User: What surface of the target, a PqqD family protein from Eubacterium, does this antibody Fv cover?

Target: MKIKEGFILRKVGGSNVIVPTGNETNEFNGMITTNDTGAFIFEKLQSGMNSDEIVKTITEEFEIDSETATKDVEKFIEKMKDANIFE

Starting Fv: VH: EVQLVESGPGLVQPSQSLSITCTVSGFTHTNPFNHWVRQSPGKGLEWLGVIVPNGITGYNAAFISRLSITKDNSKSQVFFKMNSLQPNDTAVYYCDREYNPEINLAYWGQGTLVTVSA VL: DVLMTQSPLSLPVSLGDQASISCRSSQTLLYSNGYNFLEWYLQKPGQSPKLLIYKVSNRYYGVPDRFSGSGSGTDFTLKISRVEAEDLGVYYCFQEHDDLYTFGGGTKLEIK

Predicted starting complex, target first:
């Protein structure tokens, strides 16, 4: 599962925004805002990590147990699928 | 062609507020972030802040207490307001627009000189 | 805060010379996805700055191939292979990283 090349994470005034670049600018109308956990998940997906690796990394980086981290990762992935940002 | 035109007061008295309007025209398929930059002899180029399409703003920490950026999408205008001006705020003020999020300041206005009298 | 230090402050050249301008950041500009948002601008007298290079090494539309950018992390360089009269002016580097935006202090490229 891989994020399309045409999306990047930006931070603006403490908010995390996922925005289109390059070829996706014309096909994606909007931006996705997310919390710090979601921003972390996005960056790891973009770097090529799978869900299990991301869950482990989240539990190490944030004060979140494994079950909660799994739900957060699954929910974020579903949000990204609904936004059509996966290949 | 994308064009940005700043409209400001020219001269401002000390301790007063500065308001500048940036009017954006031309072909705009992209989802632009709009920036403000100033240039002064003492400090060179300084980034001041940004507004994104949904209205979220980010400000340079040195200006956050006195700076407000807003916009009116129906008029293709971005508004800059800075309070409590002093003589060292004398500068050319630019509005800027991203080409896309990978290219921060692709489009620059001609700038408007704002002089704060002594 | 991210500080951007340019050197030299003034670079006198003869036309046809190679010119090299340095920009150093106080912290790494590298994102985890491999991106560096480092840009170079030229400001000619009486004009607004104009974009030359984005993402370290990519020439913007219409920029001649005698301009090249390189570097990563904290150290970045703009090179002009053969300086022409239209290249004279002040060069600025500019960065974005984690909601922090900073210009370098500028390098004036001028005739000896």
């Amino acid at each position: 599962m891989k994020i399309k090349e045409g999306f990047i994470l930006r931070k603006v005034g403490g908010s995390n925004v996922i925005v289109p670049t390059g070829n996706e600018t014309n096909e994606f109308n909007g931006m996705i805002t997310t919390n710090d956990t979601g921003a972390f998940i996005f960056e790891k997906l973009q770097s090529g990590m799978n869900s299990d690796e991301i869950v482990k990394t989240i539990t190490e980086e944030f004060e979140i147990d494994s079950e909660t981290a799994t739900k957060d990762v699954e929910k974020f992935i579903e949000k990204m699928k609904d936004a059509n940002i996966f290949e | 062609e994308v064009q940005l035109v700043e409209s400001g007061p020219g001269l401002v008295q000390p301790s007063q507020s500065l308001s500048i309007t940036c009017t954006v025209s031309g072909f705009t398929h992209t989802n632009p972030f709009n920036h403000w930059v100033r240039q002064s002899p003492g400090k060179g180029l300084e980034w001041l802040g940004v507004i994104v399409p949904n209205g979220i703003t980010g400000y340079n920490a040195a200006f956050i207490s006195r700076l407000s950026i807003t916009k009116d999408n129906s008029k293709s205008q971005v508004f800059f307001k800075m309070n409590s001006l002093q003589p060292n705020d004398t500068a050319v003020y630019y509005c800027d627009r991203e080409y896309n999020p990978e290219i921060n300041l692709a489009y620059w206005g001609q700038g408007t000189l704002v002089t704060v009298s002594a | 805060d991210v500080l951007m230090t340019q050197s030299p402050l003034s670079l006198p050249v003869s036309l046809g010379d190679q010119a090299s301008i340095s920009c150093r950041s106080s912290q790494t500009l590298l994102y985890s996805n491999g991106y560096n948002f480092l840009e170079w601008y030229l400001q000619k007298p009486g004009q607004s700055p104009k974009l030359l290079i984005y993402k370290v090494s990519n020439r913007y539309y219409g920029v001649p191939d005698r301009f090249s950018g390189s570097g990563s992390g904290t150290d970045f360089t703009l090179k002009i292979s053969r300086v022409e009269a239209e290249d004279l002016g002040v060069y600025y580097c500019f960065q974005e990283h984690d909601d922090l935006y900073t210009f370098g202090g500028g390098t004036k490229l001028e005739i000896k």

Expert: Mainly a patch of strands, where the target's Ile8, Arg10, Val12 and Val19 lie near Met31. The heavy chain (HC) covers much of it, while the light chain (LC) reaches a neighbouring helix at Gln46. Numbering is sequential along each chain. Every structure and effect on binding here comes from computation, not experiment. Each candidate is made from, and compared with, the incumbent, the best design so far.

User: I'm curious whether LC p.Ser32His leaves the target bound more firmly than the incumbent does.

Expert: No, about as firmly, by prediction. This CDR-L1 serine grazes the target's Glu43. Histidine rests against Glu43 and Lys44 and hydrogen-bonds to the latter, but the added contact brings no clear benefit.

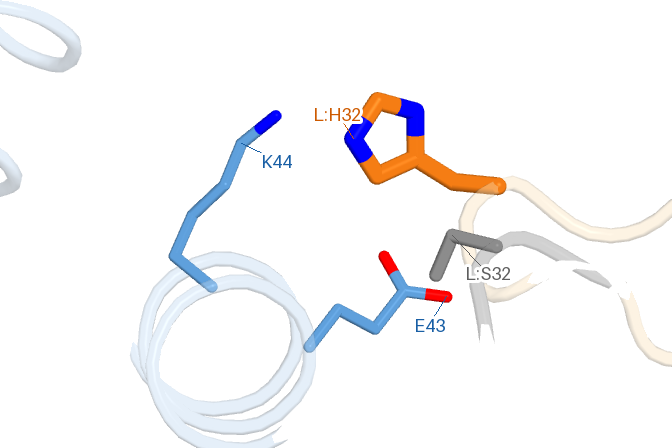
LC p.Ser32His beside target Glu43 and Lys44, with the old side chain gray, the new one orange and target residues blue. Here and below, any dashes link polar atoms that lie close in one sampled model; the text counts only contacts that most of the models share.

User: Does HC p.Phe33Asp retain less affinity?

Expert: No, predicted affinity is about the same. The CDR-H1 ring lies against target Arg10, Val12, Val19 and Met31, whereas aspartate makes no lasting contact. The pose shifts, and new CDR-H3 contacts with target Gly22 and Thr25 may compensate.

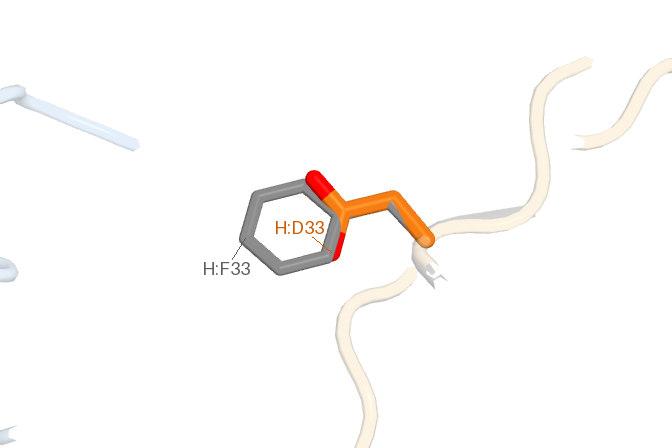
HC p.Phe33Asp, with the old binder overlaid on the new pose and no target residue near enough to draw.

User: Comment on whether HC p.Pro101Tyr favours binding.

Expert: It favours predicted binding and becomes the incumbent. In CDR-H3, tyrosine keeps proline's contacts with target Val19 and Pro20, but gives up Ile8, Thr21 and a backbone hydrogen bond to Arg10. HC Glu102 and LC Asn33 gain hydrogen bonds to the target backbone at Gly22 and Glu5, respectively, so the benefit may lie in how the loops settle.

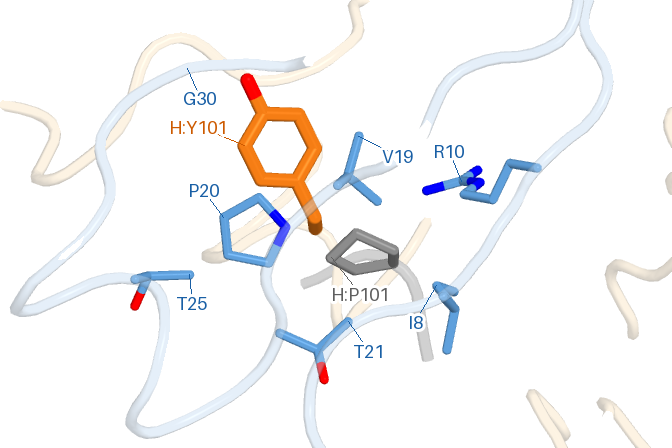
HC p.Pro101Tyr with target Ile8, Arg10, Val19, Pro20 and Thr21.

User: Is HC p.Pro53Leu with LC p.Asp99Gly worth pursuing?

Expert: No, it is predicted to bind worse. In CDR-H2, leucine loosens proline's contact with target Met31. In CDR-L3, glycine only brushes target Lys11, where aspartate packs against Lys11 and Val12 and hydrogen-bonds to the Gly13 backbone. Either change could be responsible.

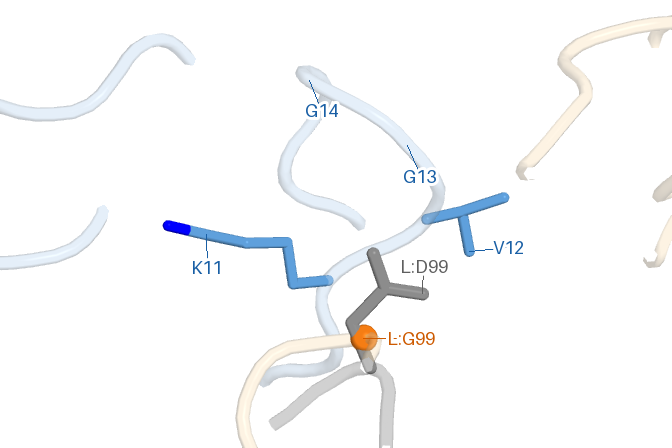
LC p.Asp99Gly beside target Lys11, Val12, Gly13 and Gly14.

User: Do HC p.Thr57Ala and LC p.Asn33Gln together hold the target more firmly?

Expert: No, less firmly in the model. HC Thr57 only skims target Val12 and Gly13, and alanine skims just Gly13. The longer glutamine loses asparagine's hydrogen bond to the target's Glu5 backbone and its close fit against Gln46. That looks costlier, though neither change is isolated.

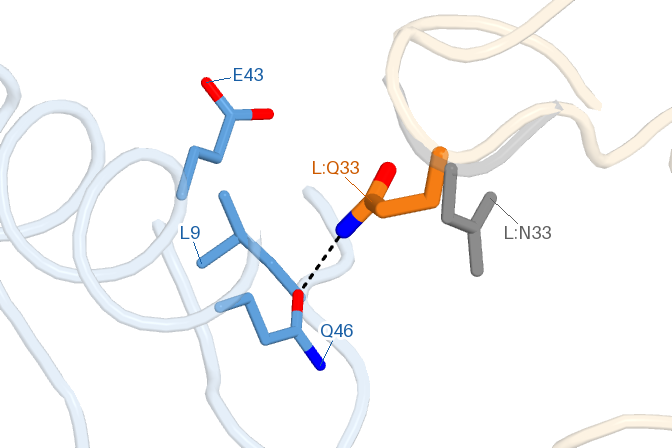
LC p.Asn33Gln near target Leu9, Glu43 and Gln46, with the old binder overlaid on the new pose.

User: Does HC p.Thr30Val with LC p.Asp99Tyr retain less affinity?

Expert: Yes, it is expected to retain less. Valine, lacking threonine's hydroxyl, hardly reaches target Thr25. Tyrosine still meets target Lys11 and Val12 but loses the hydrogen bond to Gly13. Both replace a small polar group with something more hydrophobic, and their effects are entangled.

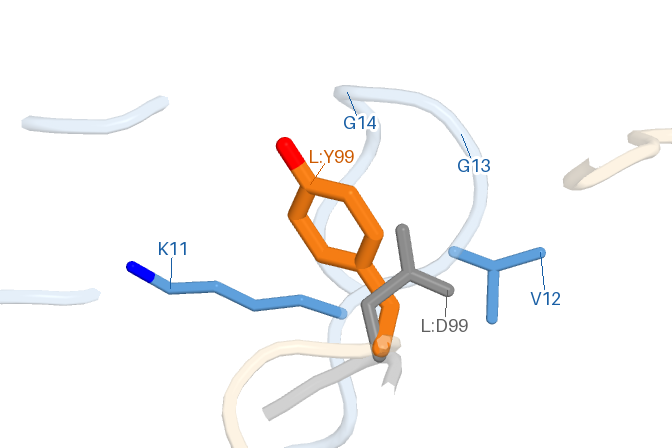
LC p.Asp99Tyr beside target Lys11, Val12, Gly13 and Gly14.

User: Comment on how HC p.Asn100Tyr affects binding.

Expert: It disfavours predicted binding. Both side chains touch target Thr25 from CDR-H3, but only asparagine hydrogen-bonds to it. A compact amide probably suits that hydroxyl better than a bulky ring.

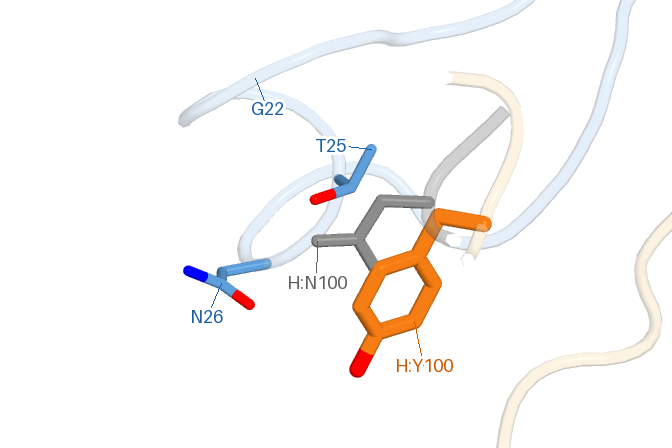
HC p.Asn100Tyr near target Gly22, Thr25 and Asn26.

User: Is LC p.Tyr35Ile worth pursuing?

Expert: No, modelled binding is worse. The CDR-L1 tyrosine leans on target Glu5, while isoleucine merely grazes Ile8, and LC Asn33 loses its bond to Glu5. The ring's reach may help steady this loop.

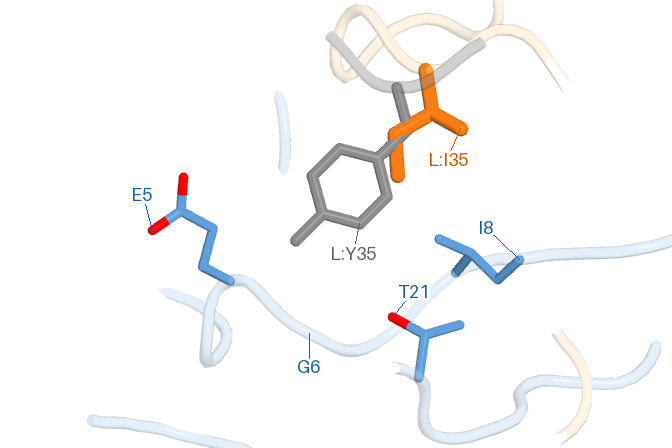
LC p.Tyr35Ile with target Glu5, Gly6, Ile8 and Thr21.

User: I'd appreciate your insight on whether HC p.Pro53Trp gives a firmer hold.

Expert: No, the predicted hold is weaker. Tryptophan sits against target Met31 as proline does, while HC Phe33 loses target Val19. The contacts explain little, although proline's compact rigidity may suit this loop.

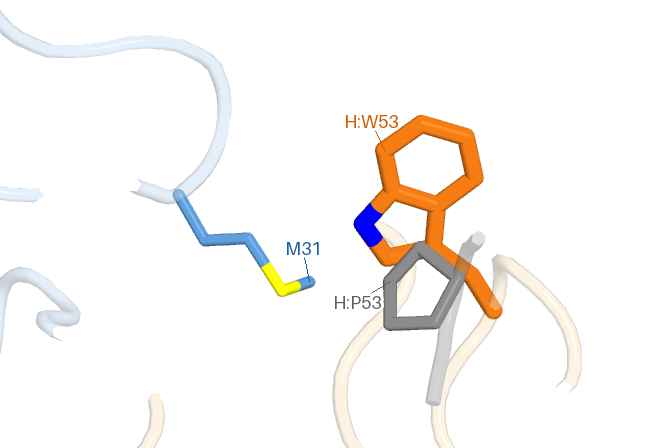
HC p.Pro53Trp beside target Met31.

User: Does HC p.Tyr101Trp with LC p.Asn33Leu retain less affinity?

Expert: Yes, far less by prediction. Tryptophan keeps target Val19 and Pro20, adding Gly30 and a backbone hydrogen bond to Arg10, but HC Phe33 loses Arg10 and Val19. Leucine cannot make asparagine's bond to target Glu5 and only brushes Phe7 and Gln46. Crowding, lost polarity or both could be responsible.

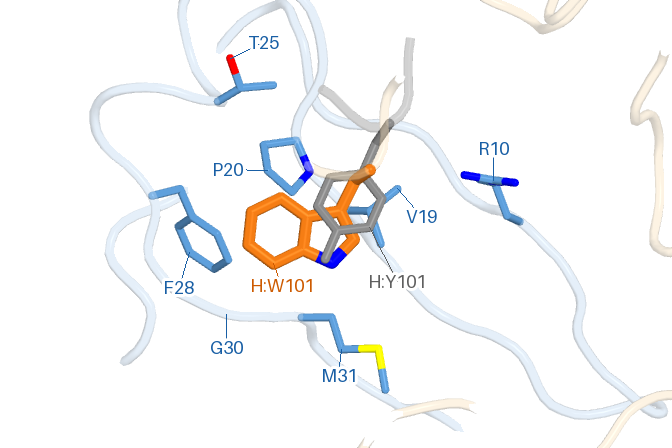
HC p.Tyr101Trp among target Arg10, Val19, Pro20, Gly30 and Met31.

User: Comment on LC p.Asp99Tyr by itself.

Expert: It disfavours computed binding, even without the HC Thr30 change. Tyrosine lies along target Arg10 and Lys11, losing aspartate's Val12 contact and Gly13 hydrogen bond. Bonds to target Glu5 and Gly22 also disappear, suggesting that bulk here unsettles the wider interface.

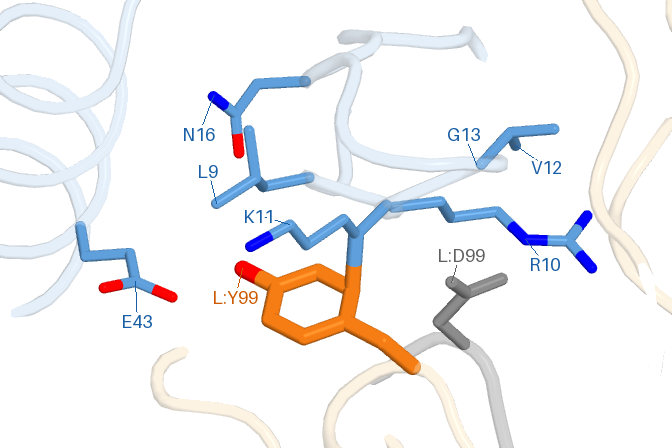
LC p.Asp99Tyr with target Arg10, Lys11, Val12 and Gly13.

User: Is LC p.Ser32Arg worth pursuing?

Expert: No, it is expected to bind worse. Serine rests against target Gln46 in the incumbent. Arginine forms a salt bridge with Glu43 but brings its positive charge near Lys44, and LC Asn33 loses target Glu5 and Gln46. Those costs may outweigh the bridge.

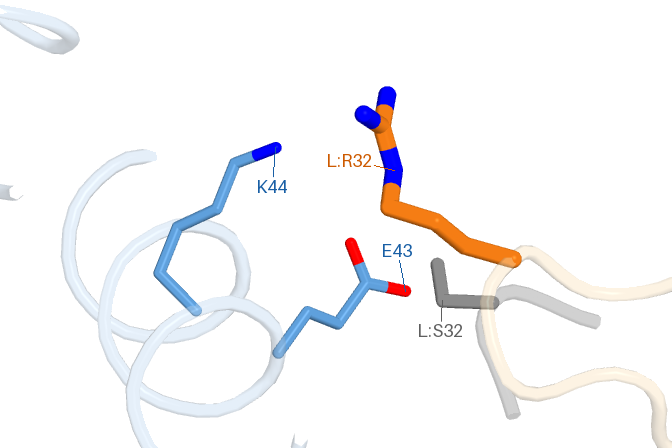
LC p.Ser32Arg beside target Glu43 and Lys44, with the old binder overlaid on the new pose.

User: I'm curious whether HC p.Phe33Arg binds the target more firmly.

Expert: No, far less firmly by prediction. Phenylalanine covers target Arg10, Val12 and Val19, whereas arginine yields no reliable pose. Repulsion from Arg10 is plausible, but there are no trustworthy contacts to check.

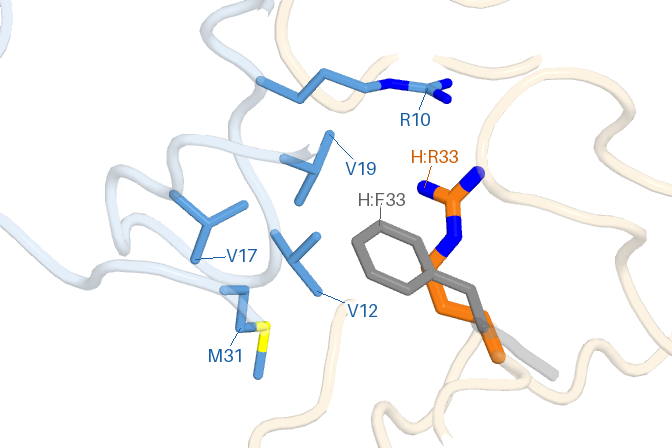
HC p.Phe33Arg with target Arg10, Val12, Val17, Val19 and Met31.

User: Does HC p.Phe33Ile with HC p.Gly58Leu retain less affinity?

Expert: Yes, predicted affinity is far lower, and again the complex cannot be placed confidently. Isoleucine replaces the same ring, while leucine adds bulk where glycine skims target Val12 and Gly13. Neither can be blamed alone, especially as aspartate is tolerated at HC position 33 in an earlier background.

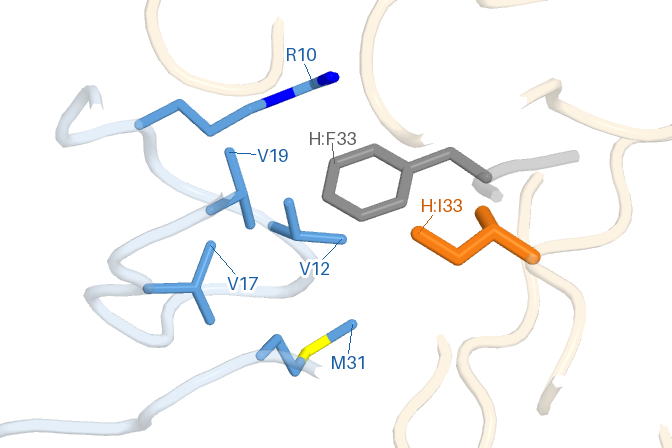
HC p.Phe33Ile with target Arg10, Val12, Val17, Val19 and Met31.

User: Comment on LC p.Tyr31Asn together with LC p.Asp99Gly.

Expert: The pair favours predicted binding, and both changes enter the incumbent. Asparagine gives up tyrosine's faint contact with target Leu9 and Arg10, and glycine again sheds aspartate's contacts, only grazing Lys11. Meanwhile HC Phe33 trades target Val19 for Val17, HC Asn54 hydrogen-bonds to Thr33, and the HC Tyr101 backbone bonds to Arg10. Trimming the LC may let the HC reseat. Since the same glycine also appears in a weaker candidate, credit belongs to the pair.

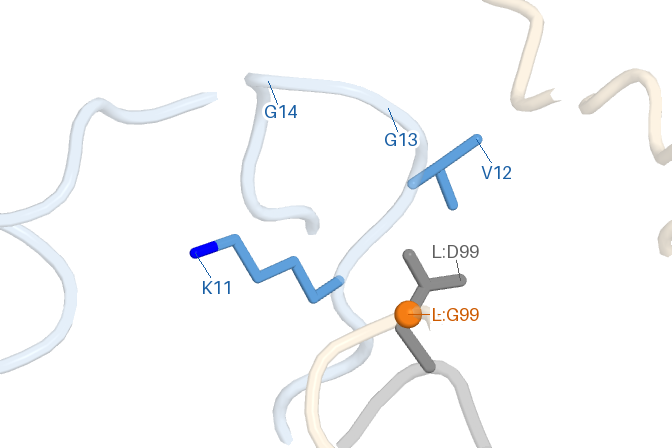
LC p.Asp99Gly beside target Lys11, Val12, Gly13 and Gly14.

User: Is HC p.Pro32Leu worth pursuing?

Expert: Not for binding, which is predicted to be about unchanged. Neither side chain steadily touches the target from this CDR-H1 position. HC Asn54 regains target Met31 while HC Thr30 loses Thr25, and the incumbent stays.

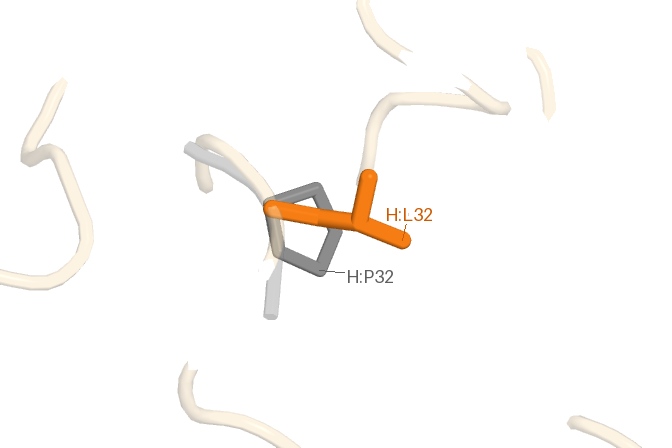
HC p.Pro32Leu, with no target residue near enough to draw.

User: Which design is best overall?

Expert: The one carrying HC p.Pro101Tyr, LC p.Tyr31Asn and LC p.Asp99Gly. It is predicted to bind far better than the start, with moderate confidence in the interface.

Final Fv: VH: EVQLVESGPGLVQPSQSLSITCTVSGFTHTNPFNHWVRQSPGKGLEWLGVIVPNGITGYNAAFISRLSITKDNSKSQVFFKMNSLQPNDTAVYYCDREYNYEINLAYWGQGTLVTVSA VL: DVLMTQSPLSLPVSLGDQASISCRSSQTLLNSNGYNFLEWYLQKPGQSPKLLIYKVSNRYYGVPDRFSGSGSGTDFTLKISRVEAEDLGVYYCFQEHDGLYTFGGGTKLEIK

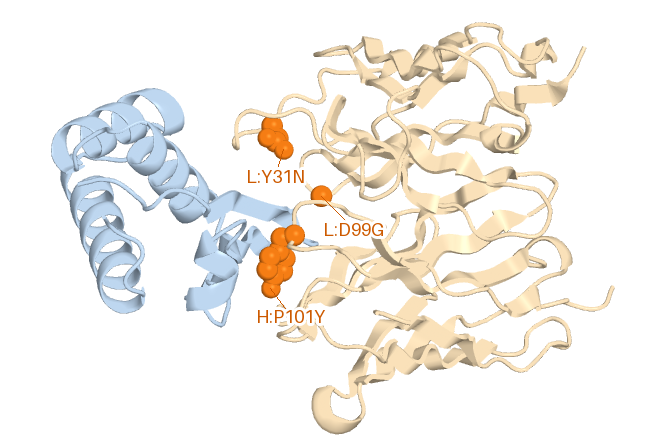
The whole final complex, with the target pale blue, the binder pale orange and side chains that differ from the start as orange spheres.

User: What does this target want from a binder?

Expert: The predictions favour a polar, partly acidic setting for target Arg10, which forms a salt bridge with HC Glu98 and hydrogen bonds with HC Asn104, LC Tyr101 and the HC Tyr101 backbone. Around it, they favour hydrophobic cover: HC Phe33, Val52 and Ile56 on target Val12, HC Pro53 on Met31, and HC Tyr101 on Val19 and Pro20.

At the edges they favour compact polar side chains, such as HC Asn54 and Asn100 and LC Ser32 and Asn33, along with the LC Tyr35 ring and the pairing of LC Asn31 with Gly99. They argue against arginine at HC position 33 or LC position 32, and against large rings at HC positions 53 and 100 or LC position 99.